# Mutating a minibinder against a Chloroflexota methyltransferase

The target, a class I SAM-dependent methyltransferase from Chloroflexota: MERKFDAEAAQRLLSPERVESLDIHHLLALLPLRPYHTVADVGCGPGYFTVPLAKFLRQGKVFAVDVQEEMLLMCRQQVERARLSNVEVVRTEDASLPLAEASLDGAFLAFVLHEVQDRKAFMQAVAVTLKPGGWCAVVEWQPGPGELEGGPPPERRLGRQQVETLAKTVGMRLKEWRELNAAHYLALLTK

The starting 83-residue minibinder: SKKNYSAEFLERKLAFLAILVKDFVKENPEASVEELIKLLDALLEAFMKKYSDISAETRKKVEEMVKETRKAVKEYIREKRKQ

In silico complex, binder last:
Amino acid sequence: MERKFDAEAAQRLLSPERVESLDIHHLLALLPLRPYHTVADVGCGPGYFTVPLAKFLRQGKVFAVDVQEEMLLMCRQQVERARLSNVEVVRTEDASLPLAEASLDGAFLAFVLHEVQDRKAFMQAVAVTLKPGGWCAVVEWQPGPGELEGGPPPERRLGRQQVETLAKTVGMRLKEWRELNAAHYLALLTK
Amino acid sequence: SKKNYSAEFLERKLAFLAILVKDFVKENPEASVEELIKLLDALLEAFMKKYSDISAETRKKVEEMVKETRKAVKEYIREKRKQ
């Protein structure tokens, strides 16, 4: 046990949790989150983003959505360990979202869009669940030639224009495009 | 390279910093109140240094938010250690 605090310990605590080499807390701070928001973590996996989202949303709620029951089991375990009461774990069978129309303040799509076969249908389902003025955050792999460690091949990555066109097609607009690091971007959409 | 940290972004960063400290408190039951307050103060000082390149207006808002965060987390530390 550390008996005396020092600057080195402070620096270690400022070293953030990472998913795909991302600073999770920094990324989430870029989103237009309010503590009372209802947010869906779409393609939540084992809950890496679900847990910190739920901790921030003290007067709000997270829907953790995934197609894979094995992922949802792990997500439930993480939520239980964190003693969070504001998470609902939801299984979906395909690109649909079994959530009420216009019920979400935001939708968070981390590393899911590049894996979707019918991106238009998927994004339409997301758009339907958002309140007017609701946001959709797309976190994905930078476009361009060449390999990115841990990422999909170049032909599955979406560039800014593809994301903007997709957003317009489903009644949303690209509000912000931000490079997070050499491998990843954030595209913030609004309904 | 512009320094465009909004007050809203910094507020959310502070909220996540508070979450991080509270988790550390729960995970380290042997740490004393004094040690945890020193940790908190060091982290808040580092936060202010990291985000020092901001407008005077934003800095004023952030300084108030830091004071509020410090108070709330100190209270949490003391409450957690009473049990």

The site combines a largely nonpolar helical surface, including target H25, H26, L28, A29, L30, P52, K55 and F56, with an N-terminal patch around F5, A10, L13 and L14. In the starting design, the binder's first helix lay along the former, while L39 and L43 from its second helix met the latter. All structures and binding outcomes here were computed, not measured.

## R12F/A15L/A46I

This variant was predicted to diminish binding sharply relative to the starting design, and it could not be placed reliably. Binder R12 had hydrogen-bonded to the backbone of target A29 and L31, which phenylalanine's side chain cannot do. Binder A15 had sat against target F56 and A46 had grazed target L14, so larger residues may also have crowded the interface. Any of the three could have been responsible.

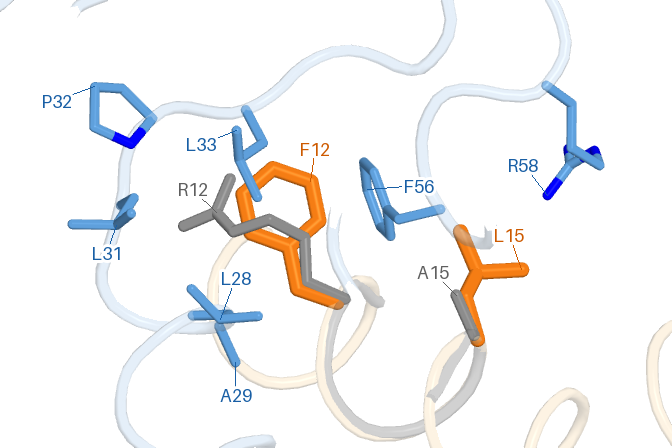
R12F and A15L laid onto the earlier pose near target A29, L31, L33 and F56, with old side chains gray, new ones orange and target residues blue. Only one of the repeated predictions is pictured each time, with dashes for its possible hydrogen bonds; the description keeps to bonds found in a majority of the models.

## F9W/L43M

A large loss of predicted binding followed this pair. Binder F9 had rested on target H26, A29 and L30, and L43 on target A10, L13 and L14. The binder now docked differently, with W9 against target G151, P152 and P153, and M43 against target E70 and M74. Tryptophan may have been too bulky for the original spot, though neither mutation was tested alone.

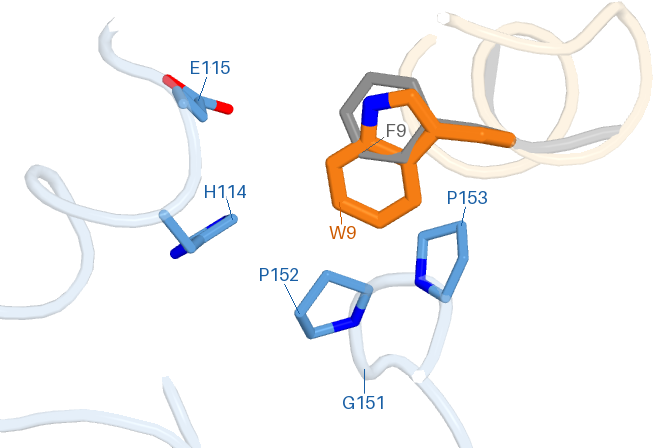
F9W near target G151, P152 and P153, with the old binder laid onto the new pose.

## K13H

On its own, K13H was predicted to boost binding. The lysine, in the first helix, had touched only target A29, whereas histidine also reached target H25 and H26. A compact ring plausibly fits beside these histidines better than a flexible, charged chain. Elsewhere, binder Y51 gained a hydrogen bond to target H26, and binder F16 and E30 picked up target L33 and K4, respectively. This variant became the current lead.

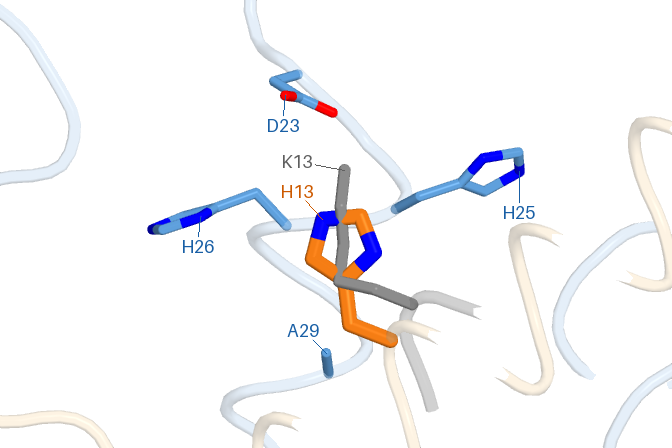
K13H beside target H25, H26 and A29.

## F9W/E35G

Together, these mutations were predicted to diminish binding greatly, leaving no dependable pose. Binder E35 had leaned on target F5, and glycine both removes that side chain and tends to loosen a helix. Still, F9W had now appeared in two large losses, suggesting that the surface at target H26, A29 and L30 suits the smaller phenylalanine.

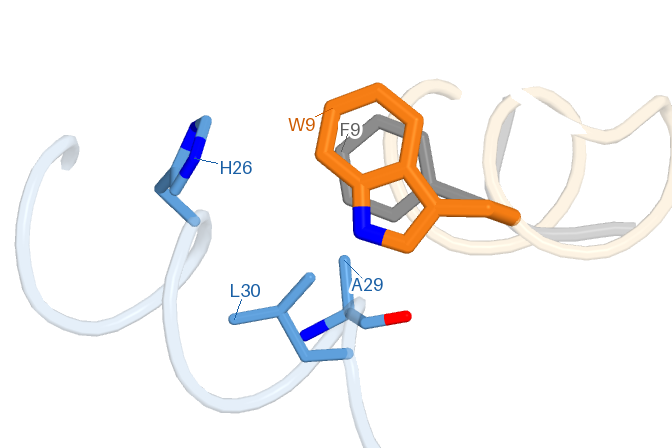
F9W with target H26, A29 and L30.

## Y5F/R12K

Predicted binding fell steeply with Y5F/R12K. Binder loop residue 5 still touched target H26, and K12 kept the backbone hydrogen bonds to target A29 and L31 but no longer reached L33. Binder L20 and E30 also lost contacts, while binder E8 gained a salt bridge to target R34. Arginine's broad, flat tip may fit better than lysine's amine, but these modest shifts do not fully explain so large a drop.

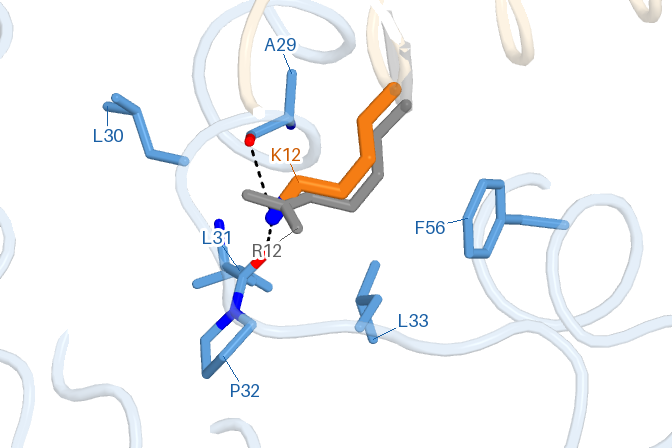
R12K among target A29, L31, L33 and F56.

## Y5Q/R12N/L17P

This trio was also predicted to diminish binding severely, with no credible complex emerging. Glutamine removed the ring that binder Y5 had set against target H26, and asparagine is probably too short to stand in for R12. Binder L17 had no consistent target contact, but a proline there could distort the first helix. These effects could not be separated.

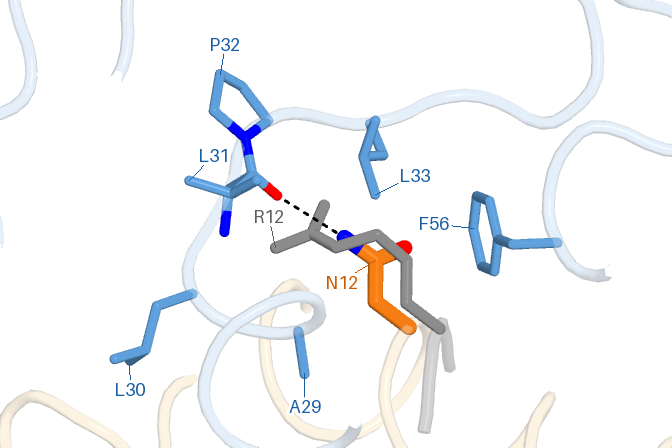
R12N near target A29, L31, L33 and F56.

## L20M/A42S

Predicted binding was essentially unchanged, so K13H remained the current lead. Methionine at binder position 20 covered target L13 and H25 just as leucine had, as might be expected of similarly sized nonpolar residues. S42, in the second helix, only brushed target L14. Binder L39 gained contact with target F5, while binder E30 lost target K4.

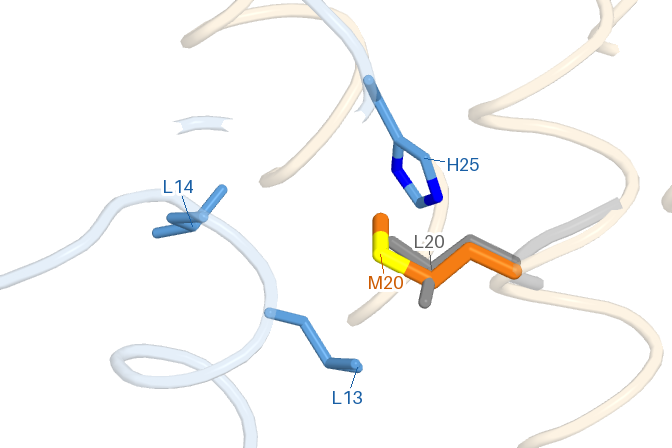
L20M next to target L13, L14 and H25.

## L43M/L44I

This pair was predicted to boost binding and was carried forward. In the K13H design, binder L43 had touched only target L14, but M43 spread across A10, L13 and L14. Methionine's longer, flexible chain may follow this nonpolar patch more closely. Position 44 had no regular target contact before or after, though an indirect contribution remains possible. The gain came despite binder F16, L20 and E30 losing contacts, and it cast further suspicion on F9W in the earlier F9W/L43M variant.

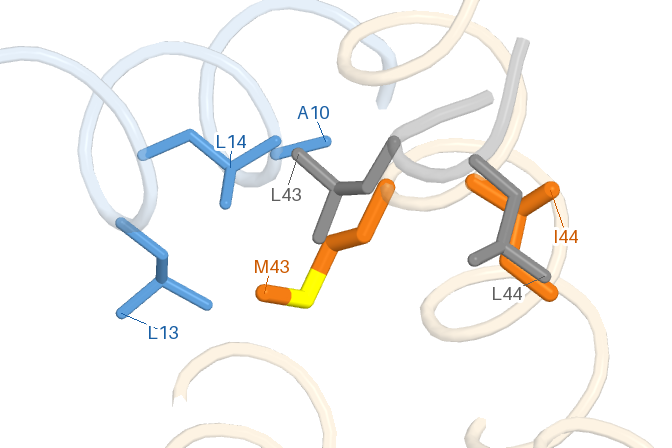
L43M and L44I near target A10, L13 and L14.

## E30Q

Removing this charge left predicted binding about the same. Binder E30, in a loop, had only skimmed target R3, and Q30 just as lightly touched target F5. Such marginal contacts probably mattered little, and the glutamate stayed.

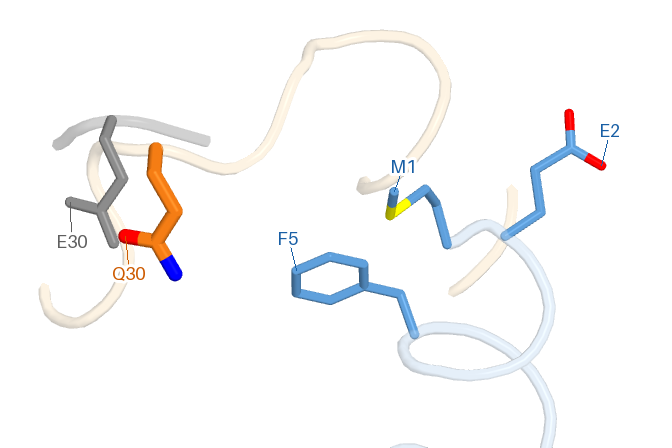
E30Q near target M1, E2 and F5.

## S32W

Tryptophan at binder position 32 was predicted to diminish binding. Neither the old nor the new loop residue made lasting contact with the target, but binder M43 lost target A10 and L14. The bulky ring may have shifted the adjoining second helix, although the contacts do not show how.

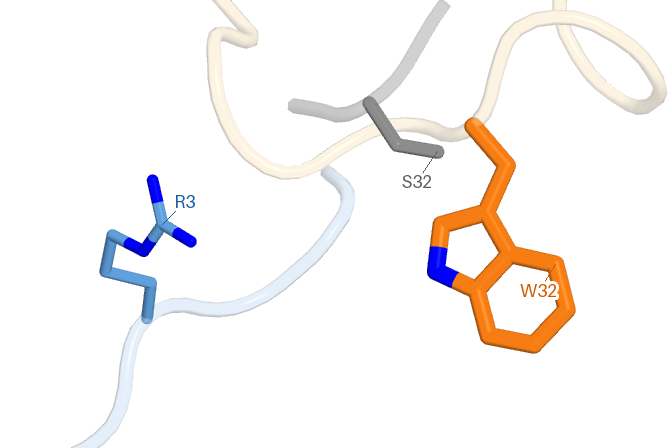
S32W with target R3.

## D23V/L39F

With these two mutations, predicted binding dropped drastically and the binder's placement became uncertain. Binder D23 had formed a salt bridge with target K55, which valine cannot make. Binder L39 had nestled against target F5, A10 and L13, where a rigid aromatic ring might not fit. Lost charge pairing, crowding or both could explain the result.

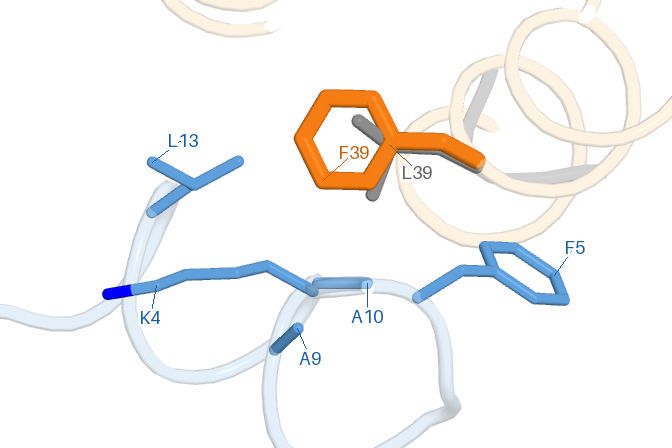
L39F laid onto the earlier pose near target F5, A10 and L13.

## E35D

Shortening this acidic side chain made no appreciable difference to predicted binding. Binder E35 had made only glancing contact with target R3 and F5, and D35 had no persistent partner. Binder L39 also lost target L13. Neither change seemed to matter much, and L43M/L44I remained the current lead.

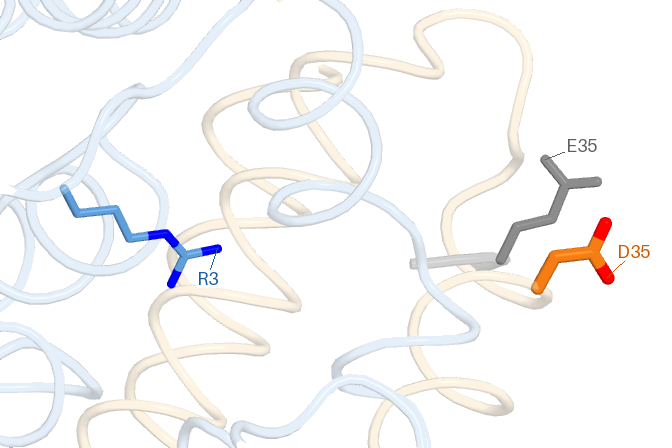
E35D with target R3.

## L20Q/E35Q/K50R

These three mutations were predicted to boost binding, and all entered the current lead. Binder L20 had touched target H25, whereas Q20 also hydrogen-bonded to it and reached target L13. Binder Q35 settled more fully against target F5. At the end of the second helix, R50 kept lysine's salt bridge to target D23, added one to target E17, and lay against target H26 with a hydrogen bond.

Arginine's tip can engage several polar partners at once, which plausibly suits this acidic edge, but no mutation can be credited alone. Meanwhile, binder L39 lost target L13 and M43 lost target A10.

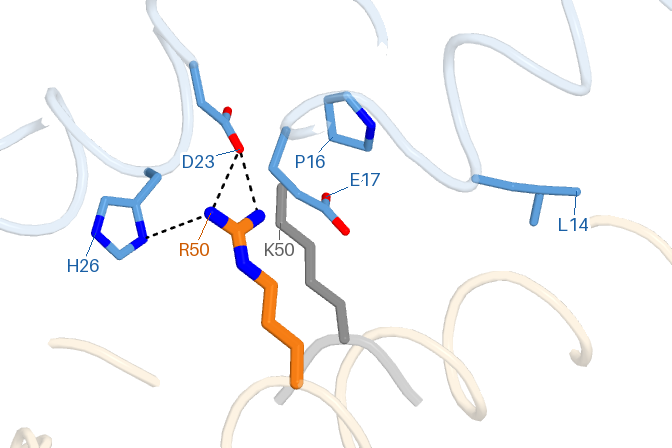
K50R among target E17, D23 and H26.

## Y51R

Y51R was predicted to diminish binding and was not kept. The binder's loop tyrosine had both rested against target H26 and hydrogen-bonded to it, while arginine found no stable contact. Neighboring R50 also stopped lying against that histidine. The tyrosine probably helped organize this corner in a way that a second flexible, positive side chain could not.

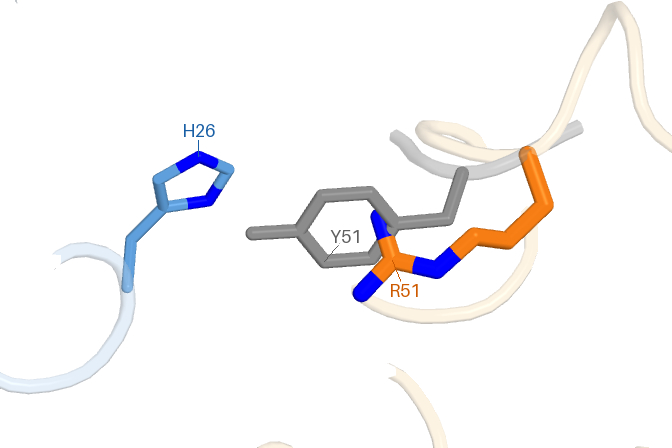
Y51R beside target H26.

## R12E/F24Y/Q35D

A major decline in predicted binding accompanied this combination, and no trustworthy pose was found. Glutamate cannot donate the hydrogen bonds that binder R12 made to the target backbone. Binder F24 had sat among target F5, A9, A10 and L13, a nonpolar setting where tyrosine's hydroxyl may be unwelcome. Q35D shortened a residue touching target F5, but aspartate had been tolerated there earlier, making the other two mutations likelier causes.

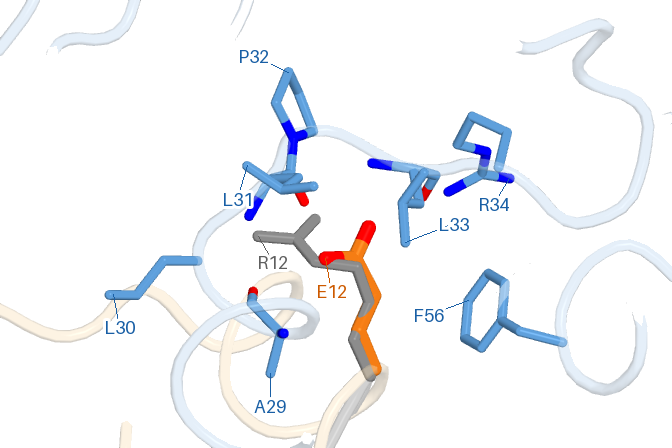
R12E laid onto the earlier pose near target A29, L31, L33 and F56.

## The final design

The best design overall combined K13H, L20Q, E35Q, L43M, L44I and K50R: SKKNYSAEFLERHLAFLAIQVKDFVKENPEASVEQLIKLLDAMIEAFMKRYSDISAETRKKVEEMVKETRKAVKEYIREKRKQ

It was predicted to bind far better than the starting design, with a confidently modelled interface.

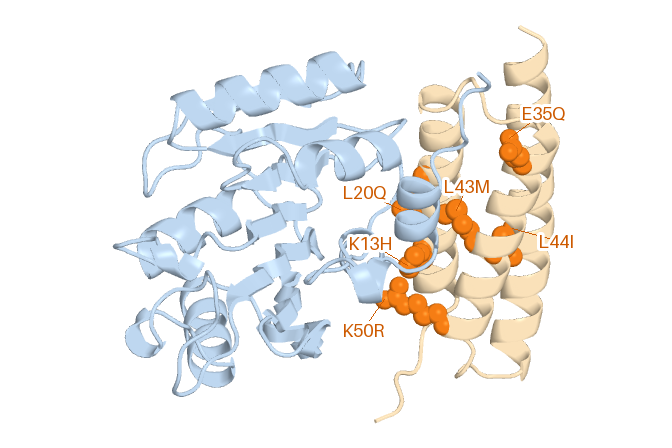
The final complex, with the target pale blue, the binder pale orange and side chains that differ from the start as orange spheres.

## What this target wants from a binder

The predictions favor a first helix that covers the target's nonpolar surface, with F9 on target H26, A29 and L30, small A15 beside target F56, and F16 spanning target H25, L28, A29, P52 and F56. Binder F16 was never mutated, so its case rests on contacts alone. They also favor arginine at binder position 12, bonding to the backbone of target A29 and L31. Every variant replacing it fared far worse, though each carried other mutations.

Around target H25 and H26, the predictions favor rings and hydrogen-bonding groups. Binder H13 and Y51 have support from single mutations, while Q20 and R50 arrived in a group. Complementary charges line the edges, with binder R50 facing target E17 and D23, and binder D23 facing target K55. The target's N-terminal patch appears to suit nonpolar F24, L39 and M43, while binder positions 30 and 35 tolerated conservative polar swaps.

The predictions argue against tryptophan at binder position 32 and arginine at 51. Less directly, they discourage larger rings at 9, 24 and 39, proline or glycine within the helices, and giving up the salt bridge to target K55.